# Reading a minibinder interface, one mutation at a time

The target is a Cupin 2 conserved barrel domain-containing protein from Actinomycetes.

Target sequence: MARMGYVIVDAKSVAAGHGPHPAASPYDRRISETLGITAFELYQVELPAHAETVTHDHTDDRNDDVYAIISGSGWVVVDDTPYPITPGQFISVDLEHRRHLRAGPDGLTFIAICAEQRT

Starting binder sequence: SEEAVRRAIERHLAEFRQQAEQVREYPPEGMSKEEVRELLEELDEYAEELVEYILENGSARGFPLFPF

Predicted starting complex, target first:
């Protein structure tokens, strides 16, 4: 597959819940691994109604991340304050602030991209 | 403080319980029954390790990080 110099993968073919520990949610599909990418992590996450990712910050690993909202609706919760999010939005949160995502009644699908900050 | 530690533990446990309930009700697409059972066991183990860590260290700081 990867021997042809490119990889095309359907996100639904990448098993959810099989990633490094700790996982942010049971619905994380680690797309970057299947693509053979090592420079950053990329996940597609399909949260069912009212599901939440784990609350955390990035002070210890110093990762930059971006959440790209694909479908559904919900909130990014930053230091316990919810901010509504809709498809087409891109979100980053400074590494010292606690964050998690919460799906609304129709669920929330987003892409998470993360990599350690470059010095 | 002891009160802040207890609240942090309660918050994290509530999050993991909610995730476990969601997995039982809405298993991730393509996951077998055996894989669901294994995932639920991993969630329980991780939650126990995190609680133990918070009790020993006063916070979750330094515990293995979530990917995003």
């Amino acid at each position: 597959m990867a021997r042809m110099g490119y990889v095309i993968v359907d996100a639904k073919s990448v098993a959810a819940g099989h990633g490094p520990h700790p996982a942010a949610s049971p619905y994380d599909r680690r797309i970057s691994e299947t693509l053979g990418i090592t420079a950053f992590e990329l996940y597609q996450v399909e949260l069912p109604a009212h599901a939440e990712t784990v609350t955390h910050d990035h002070t210890d690993d110093r990762n930059d991340d971006v959440y790209a909202i694909i479908s559904g609706s919900g909130w990014v919760v930053v230091d316990d304050t919810p901010y509504p999010i809709t498809p087409g939005q891109f979100i980053s949160v400074d590494l010292e602030h606690r964050r998690h995502l919460r799906a609304g009644p129709d669920g929330l699908t987003f892409i998470a991209i993360c990599a350690e900050q470059r010095t | 403080s002891e009160e802040a530690v207890r609240r942090a533990i309660e918050r994290h446990l509530a999050e993991f319980r909610q995730q476990a309930e969601q997995v039982r009700e809405y298993p991730p697409e393509g996951m077998s029954k055996e894989e669901v059972r294994e995932l639920l066991e991993e969630l329980d183990e991780y939650a126990e390790e995190l609680v133990e860590y918070i009790l020993e260290n006063g916070s979750a700081r330094g515990f293995p990080l979530f990917p995003f």

All structures and effects on binding described here are computed predictions, and none has been tested by experiment.

## The binder's helices and loops

Q: What is the predicted net effect on binding of R11K, in the starting binder's first helix?

A: A net loss. Binder R11 sits near the like charge of target R98, and lysine keeps that positive charge. The mutant cannot be placed reliably on the target, so its contacts offer no explanation. The starting design remains the current lead.

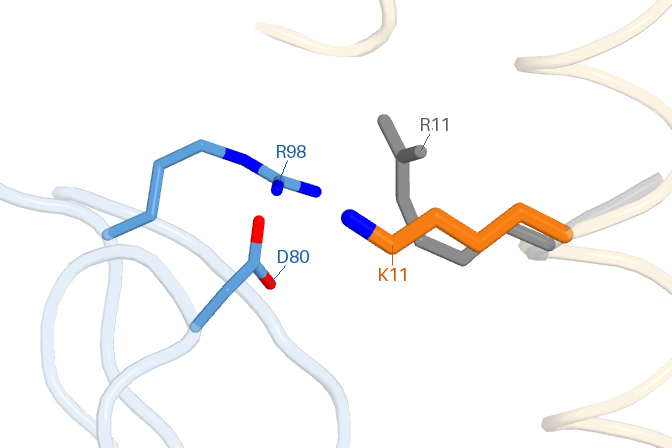
R11K is overlaid on the earlier pose, with the old side chain in gray, the new one in orange, and target D80 and R98 in blue. Throughout, dashed lines are the polar contacts of just the one model drawn; the text counts only contacts that most of the models share.

Q: In which direction does R61L, in the binder's C-terminal loop, shift predicted affinity?

A: Neither; affinity is likely about the same. Arginine only grazes target D57, T59 and D60, whereas leucine rests against D60. Binder P67 also gains a backbone hydrogen bond to target N63, but the added contacts bring no clear benefit, and R61 stays.

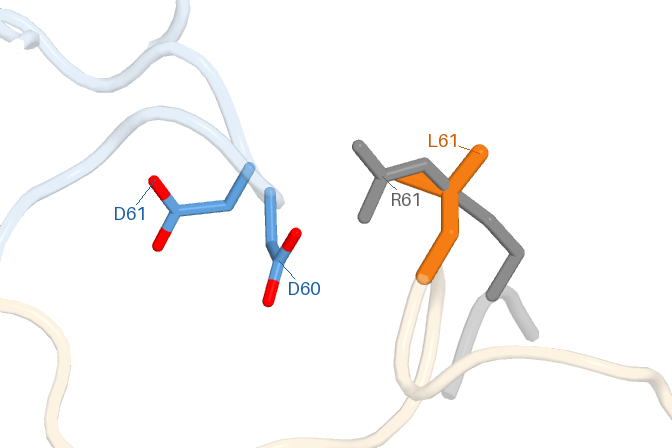
R61L is shown with target D60 and D61.

Q: Would you expect L39R, in the second helix, to destabilise the complex?

A: Yes, the complex is likely destabilised. Leucine lies against target P26, a good match of nonpolar surfaces. Arginine brings a charge that may suit the proline ring poorly, though the mutant's binding geometry is too uncertain to confirm this.

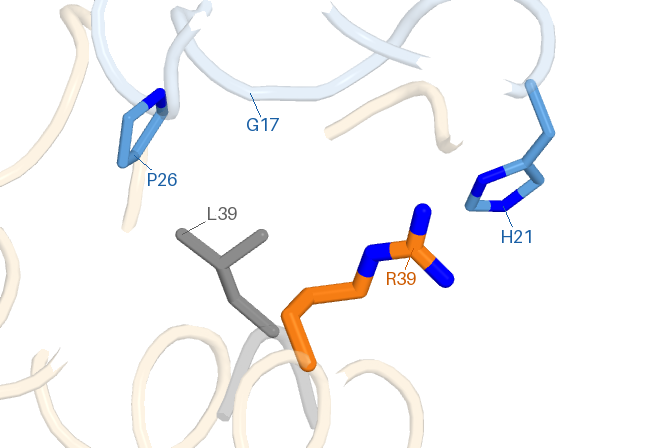
L39R is shown with target G17, H21 and P26.

Q: What net effect on binding is expected from P28L, in the loop between the helices?

A: A large predicted loss. Binder P28 nestles against target A16 and Y27, and the mutant has no dependable placement. Leucine is also nonpolar, so what goes missing may be proline's compact shape or its restraint on the backbone.

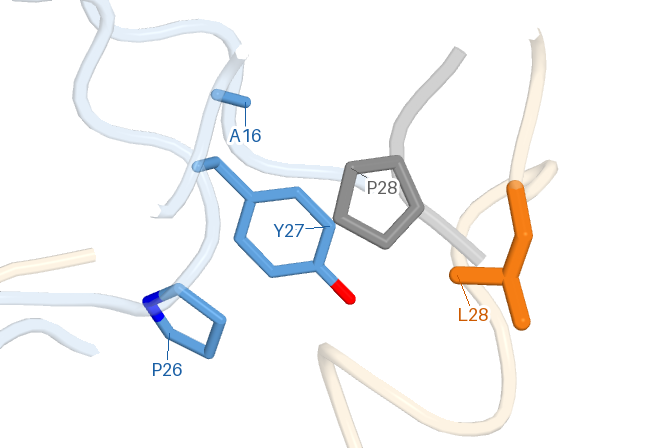
P28L is shown with target A16, P26 and Y27.

Q: Which way do you predict R11E, in the first helix, moves affinity?

A: Neither way; affinity is likely little changed. Glutamate removes the like-charge pairing with target R98 but finds no lasting partner. The binder shifts: its E29 gains a salt bridge to target R29, while its L39 and F66 leave target P26 and V54, respectively. Such gains and losses may cancel, and the current lead keeps R11.

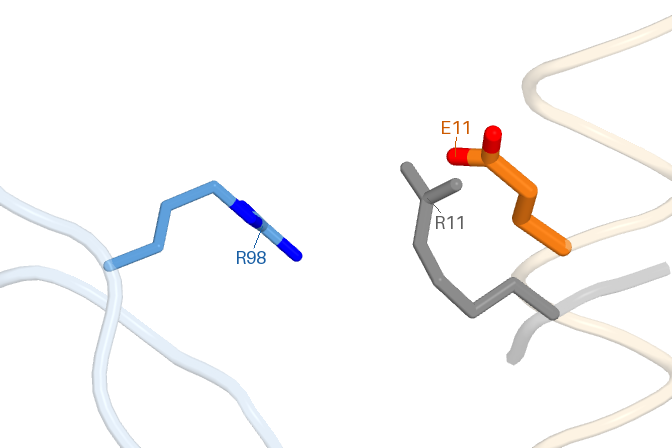
R11E is shown with target R98.

Q: Would you expect P64D, in the C-terminal loop, to destabilise the complex?

A: No, the complex is predicted to be much more stable. Proline has no consistent target contact here, while aspartate meets target P20. Binder Q18 gains a hydrogen bond to the backbone of target T55, and binder Q22 and Y26 settle against target E52 and H50, respectively. The salt bridge from binder E29 to target K12 disappears, as does the contact of binder L39 with target P26. Aspartate forms no salt bridge itself, so the benefit may come from this wider rearrangement. This mutant becomes the current lead.

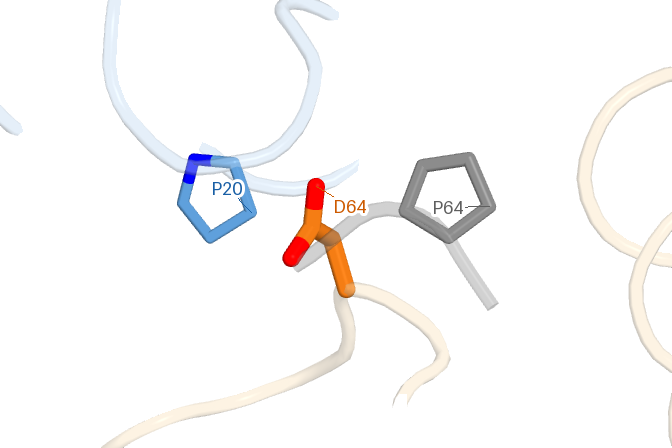
P64D is shown with target P20.

## The second helix and the facing target loop

Q: What is the predicted net effect on binding when the current lead takes on L43W?

A: A large net loss. Leucine fits against the small side chains of target A23 and A24, while tryptophan contacts P22 and P26 instead. Binder Q18 and Q19 lose their hydrogen bonds to the target backbone at T55 and A24. The bulky ring probably changes how both helices sit.

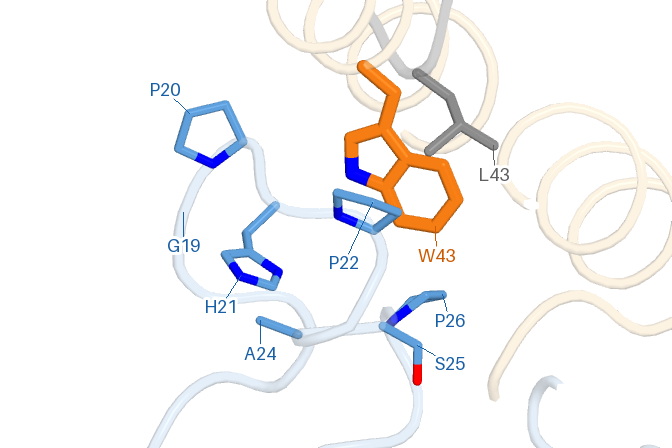
L43W is shown with nearby target residues, including P22, A24 and P26.

Q: In which direction should Y46R, further along that helix, shift affinity?

A: Downward; affinity likely drops. Tyrosine lies against target H21 and A24, whereas arginine merely brushes P20, H21 and P22. Binder L39 also loses target A23, and binder P67 loses target P20. A flat ring seems to cover this loop better than a flexible, charged chain.

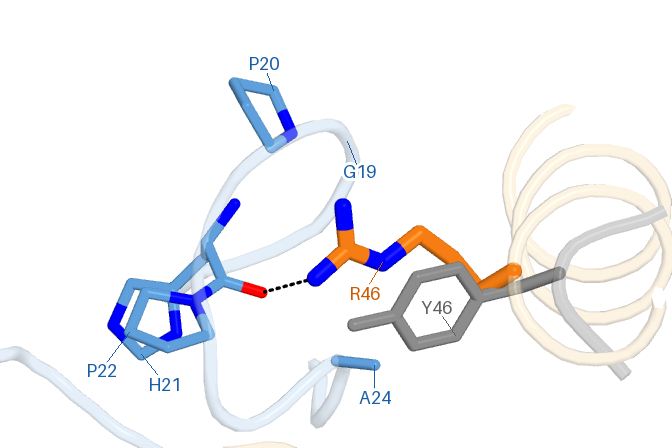
Y46R is shown with target G19, P20, H21, P22 and A24.

## The first helix and the C-terminal loop

Q: Would you expect Q22F, in the first helix, to destabilise the complex?

A: Yes, the predicted destabilisation is large. Glutamine touches target A51 and E52 and hydrogen bonds to the backbone of E52. Phenylalanine keeps the E52 contact and the bond from its own backbone to target Y27, but loses A51 and the bond to E52. The likely cost is glutamine's amide, whose hydrogen bonding a phenyl ring cannot replace.

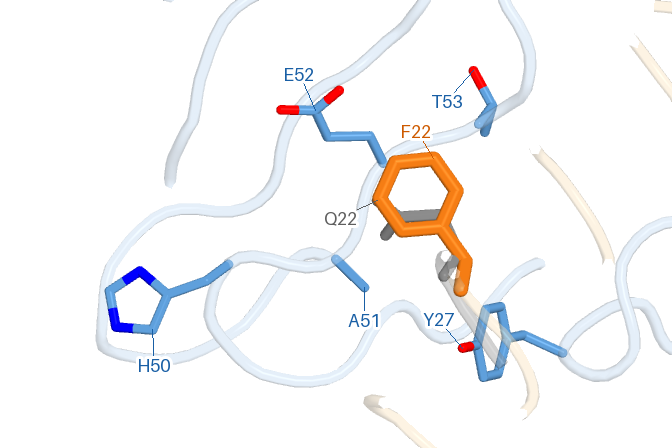
Q22F is shown with target Y27, H50, A51, E52 and T53.

Q: What net effect on binding do you predict for R61Y, in the C-terminal loop?

A: A predicted net loss. Arginine only skims target D60 and E116 in the current lead. Tyrosine leans on target D61 and hydrogen bonds to E116, which looks helpful, so the contacts do not explain this result.

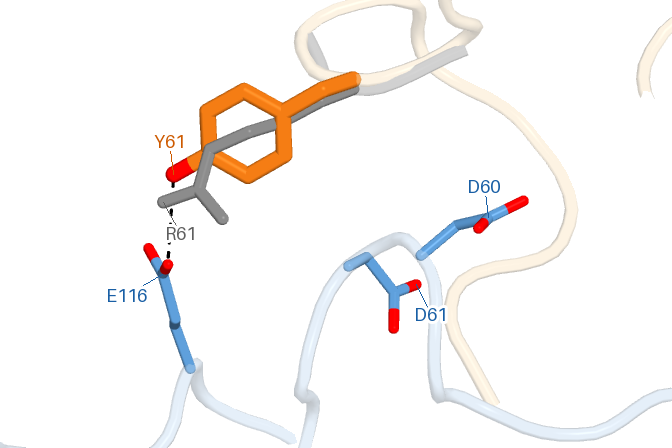
R61Y is shown with target D60, D61 and E116.

Q: Which way does Q22K, in the first helix, move predicted affinity?

A: Sharply downward. No trustworthy bound arrangement emerges for this mutant. Lysine is flexible and can donate hydrogen bonds, but its charged tip is apparently no substitute for the neutral amide at the backbone of target E52, even though that residue is acidic.

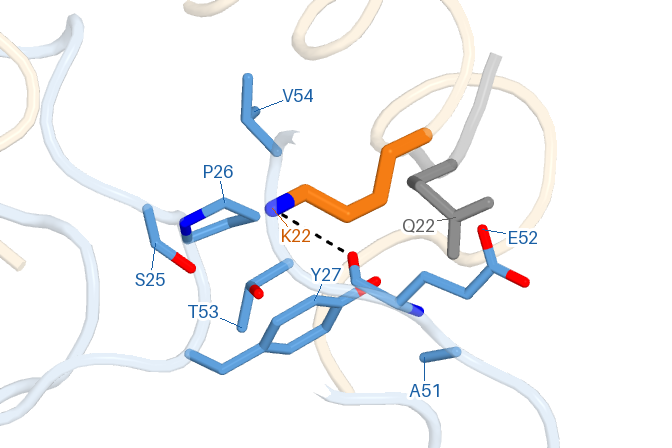
Q22K is shown with nearby target residues, including Y27, A51 and E52.

Q: Would you expect P67I, next to the binder's last residue, to destabilise the complex?

A: Yes, the complex is likely much less stable. Proline sits against target P20 and Y43, and its backbone hydrogen bonds to target N63. Isoleucine trades these for a contact with target H56. On either side, binder F66 loses target V54 and binder F68 loses target Y67, suggesting that the rigid proline positions both aromatic neighbours.

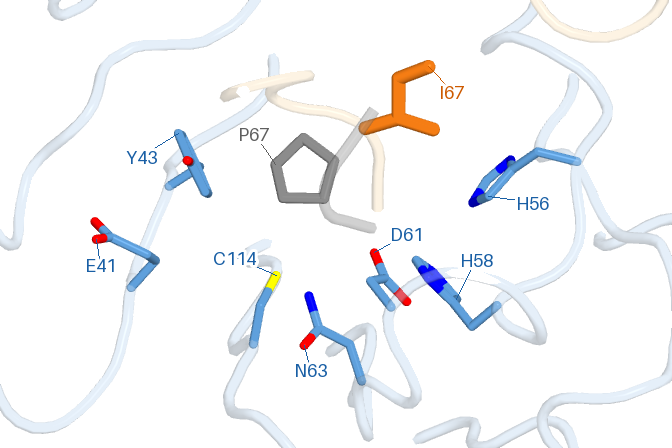
P67I is shown with nearby target residues, including Y43, H56 and N63.

Q: What is the expected net effect on binding of Q18I, in the first helix?

A: A net loss in modelled binding. Glutamine touches target V54 and hydrogen bonds to both the side chain and backbone of T55. Isoleucine's side chain cannot make such bonds and holds no persistent contact. Binder Q22 also loses its packing against target E52, and binder Y26 leaves target H50 and A51. A new salt bridge from binder R61 to target D60 does not appear to compensate.

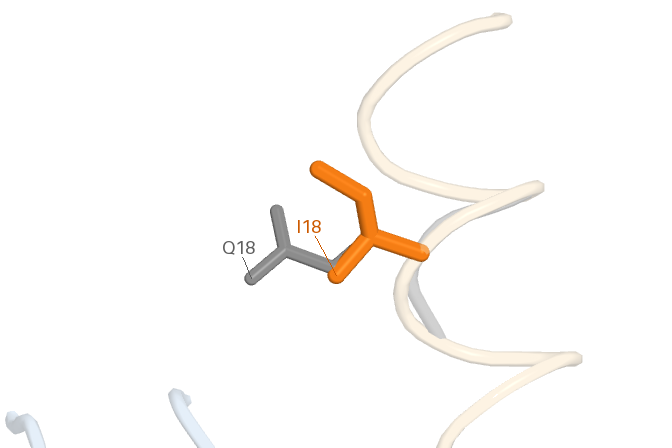
Q18I is shown in close-up, with no target residue near enough to draw.

Q: In which direction do you predict Q22Y, one helical turn along, shifts affinity?

A: Downward; affinity likely falls steeply. The mutant's position on the target is uncertain, leaving no contacts to compare. Tyrosine fares poorly despite its hydroxyl, as phenylalanine and lysine do, which suggests that the site beside target A51 and E52 needs glutamine's particular size and bonding geometry.

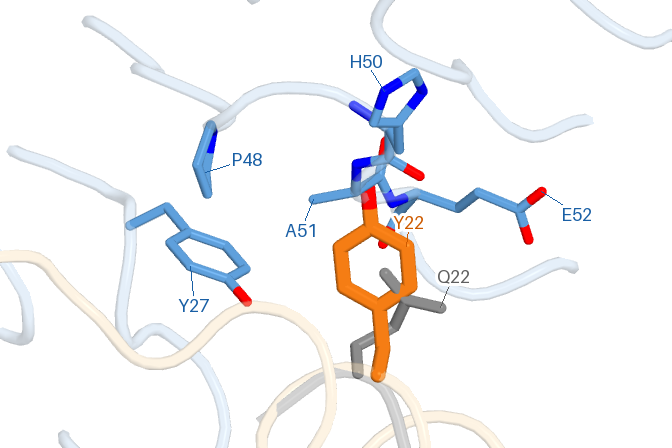
Q22Y is shown with target Y27, P48, H50, A51 and E52.

Q: Would you expect E15S, earlier in the same helix, to destabilise the complex?

A: Yes, and by a large predicted margin. Both side chains touch target V54, so the direct contact explains little. However, binder Q18 loses its bond to the backbone of target T55, and binder Y26 leaves target H50 and A51. Other contacts form, but the longer glutamate may help seat the helix more favourably.

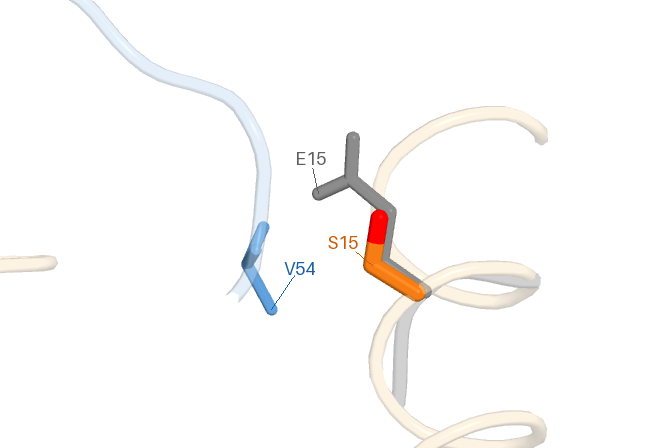
E15S is shown with target V54.

Q: What is the predicted net effect on binding of F66W, in the C-terminal loop?

A: A net gain. Tryptophan keeps phenylalanine's partners, target A24, V54 and H56, although binder Y46 loses its own contact with A24. The broader ring may cover the same patch more fully. This mutant, carrying P64D and F66W, becomes the current lead.

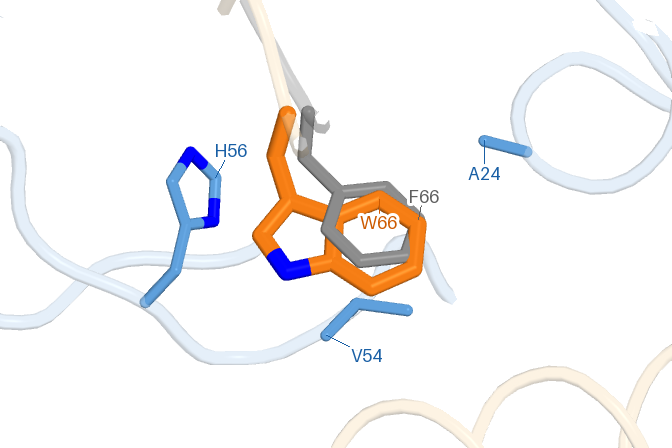
F66W is shown with target A24, V54 and H56.

Q: Which way does predicted affinity move with D64P, which restores the starting residue in that loop?

A: Neither way; it likely stays about level. Proline now touches target P20, just as aspartate does. Binder L43 and Y46 gain contact with target A24, while binder V23 and P28 lose target P26. Aspartate's earlier advantage therefore seems to depend on context, fading once binder W66 is present. The current lead keeps D64.

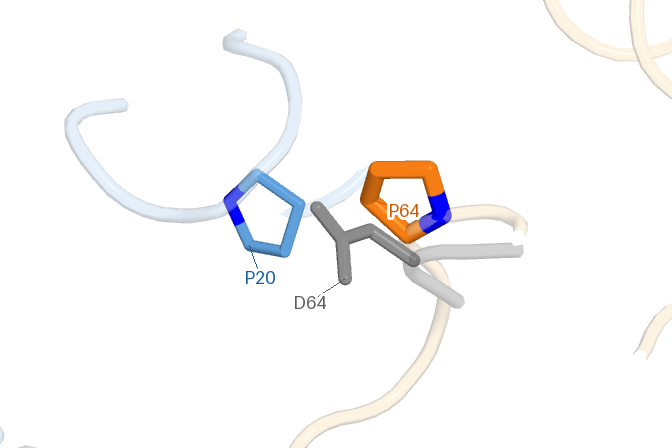
D64P is shown with target P20.

## Around target P26

Q: Would you expect L39Y, in the second helix, to destabilise the complex?

A: No, the complex is likely far more stable. Leucine touches only target A23 in the current lead. Tyrosine keeps that contact, reaches target P26 and hydrogen bonds to the backbone of A23. Binder Q18 and Q19 also gain hydrogen bonds to target E52 and S25, respectively. Unlike the arginine tried here in the starting design, tyrosine offers an uncharged ring with a polar tip, which plausibly suits both the nonpolar side chains and the exposed backbone. This mutant becomes the current lead.

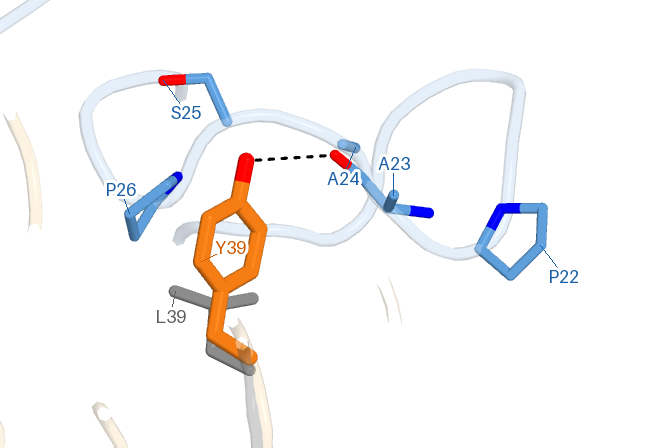
L39Y is shown with target P22, A23, A24, S25 and P26.

Q: What net effect on binding do you predict for the loop mutation P28L in this new background?

A: A large predicted loss. Leucine touches target P26 and Y27 as proline does, but binder Y26 loses target P48 and binder L43 loses target A23. The similar result in both backgrounds supports the idea that proline shapes the loop between the helices. P28 stays.

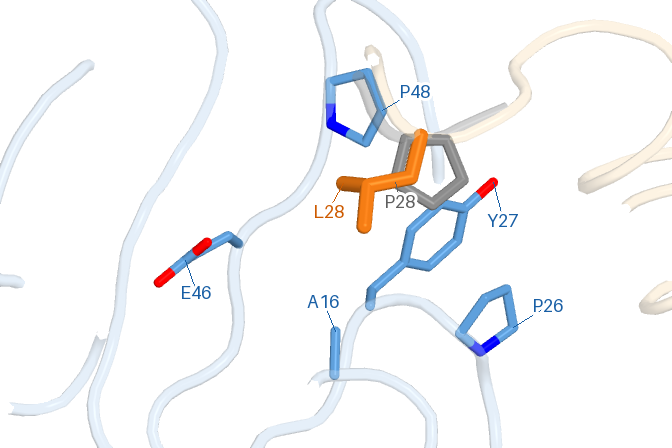
P28L is shown with target A16, P26, Y27, E46 and P48.

## The whole interface

The best design overall carries L39Y, P64D and F66W, and is predicted to bind far better than the starting design.

Final binder sequence: SEEAVRRAIERHLAEFRQQAEQVREYPPEGMSKEEVREYLEELDEYAEELVEYILENGSARGFDLWPF

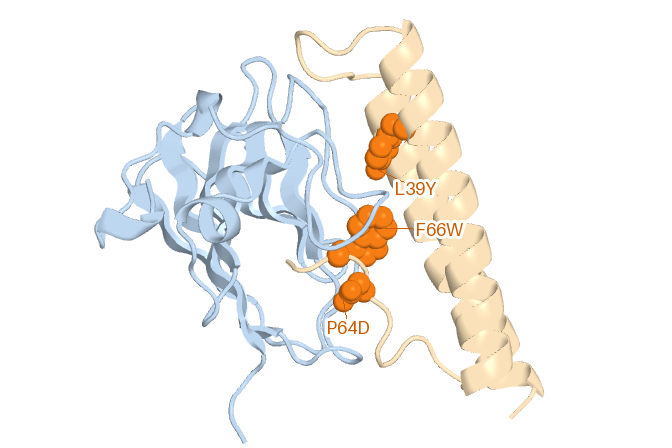
The final complex is shown with the target in pale blue, the binder in pale orange, and the side chains that differ from the start as orange spheres.

On the binder's first helix, the predictions favour glutamines at positions 18 and 22, whose amides can hydrogen bond to the target backbone along the stretch from E52 to T55. They also prefer glutamate to serine at binder position 15, beside target V54.

Facing the target loop from H21 to Y27, they favour proline at binder position 28, tyrosines at 39 and 46, and leucine at 43. In the C-terminal loop, they favour tryptophan at 66, against target V54 and H56, followed by proline at 67. Binder F68 rests on the target's strands, among Y43, V45, Y67 and F110, though no mutant tests its importance. Aspartate at binder position 64 helps in one background and is interchangeable with proline in another, and no mutation tried at 11 or 61 brings a gain.

The predictions argue against replacing binder Q18, Q22, P28 or P67, shortening position 15 to serine, putting arginine at 39 or 46, or enlarging 43 to tryptophan. Extra bulk appears most useful where it preserves a position's existing target contacts and builds on them.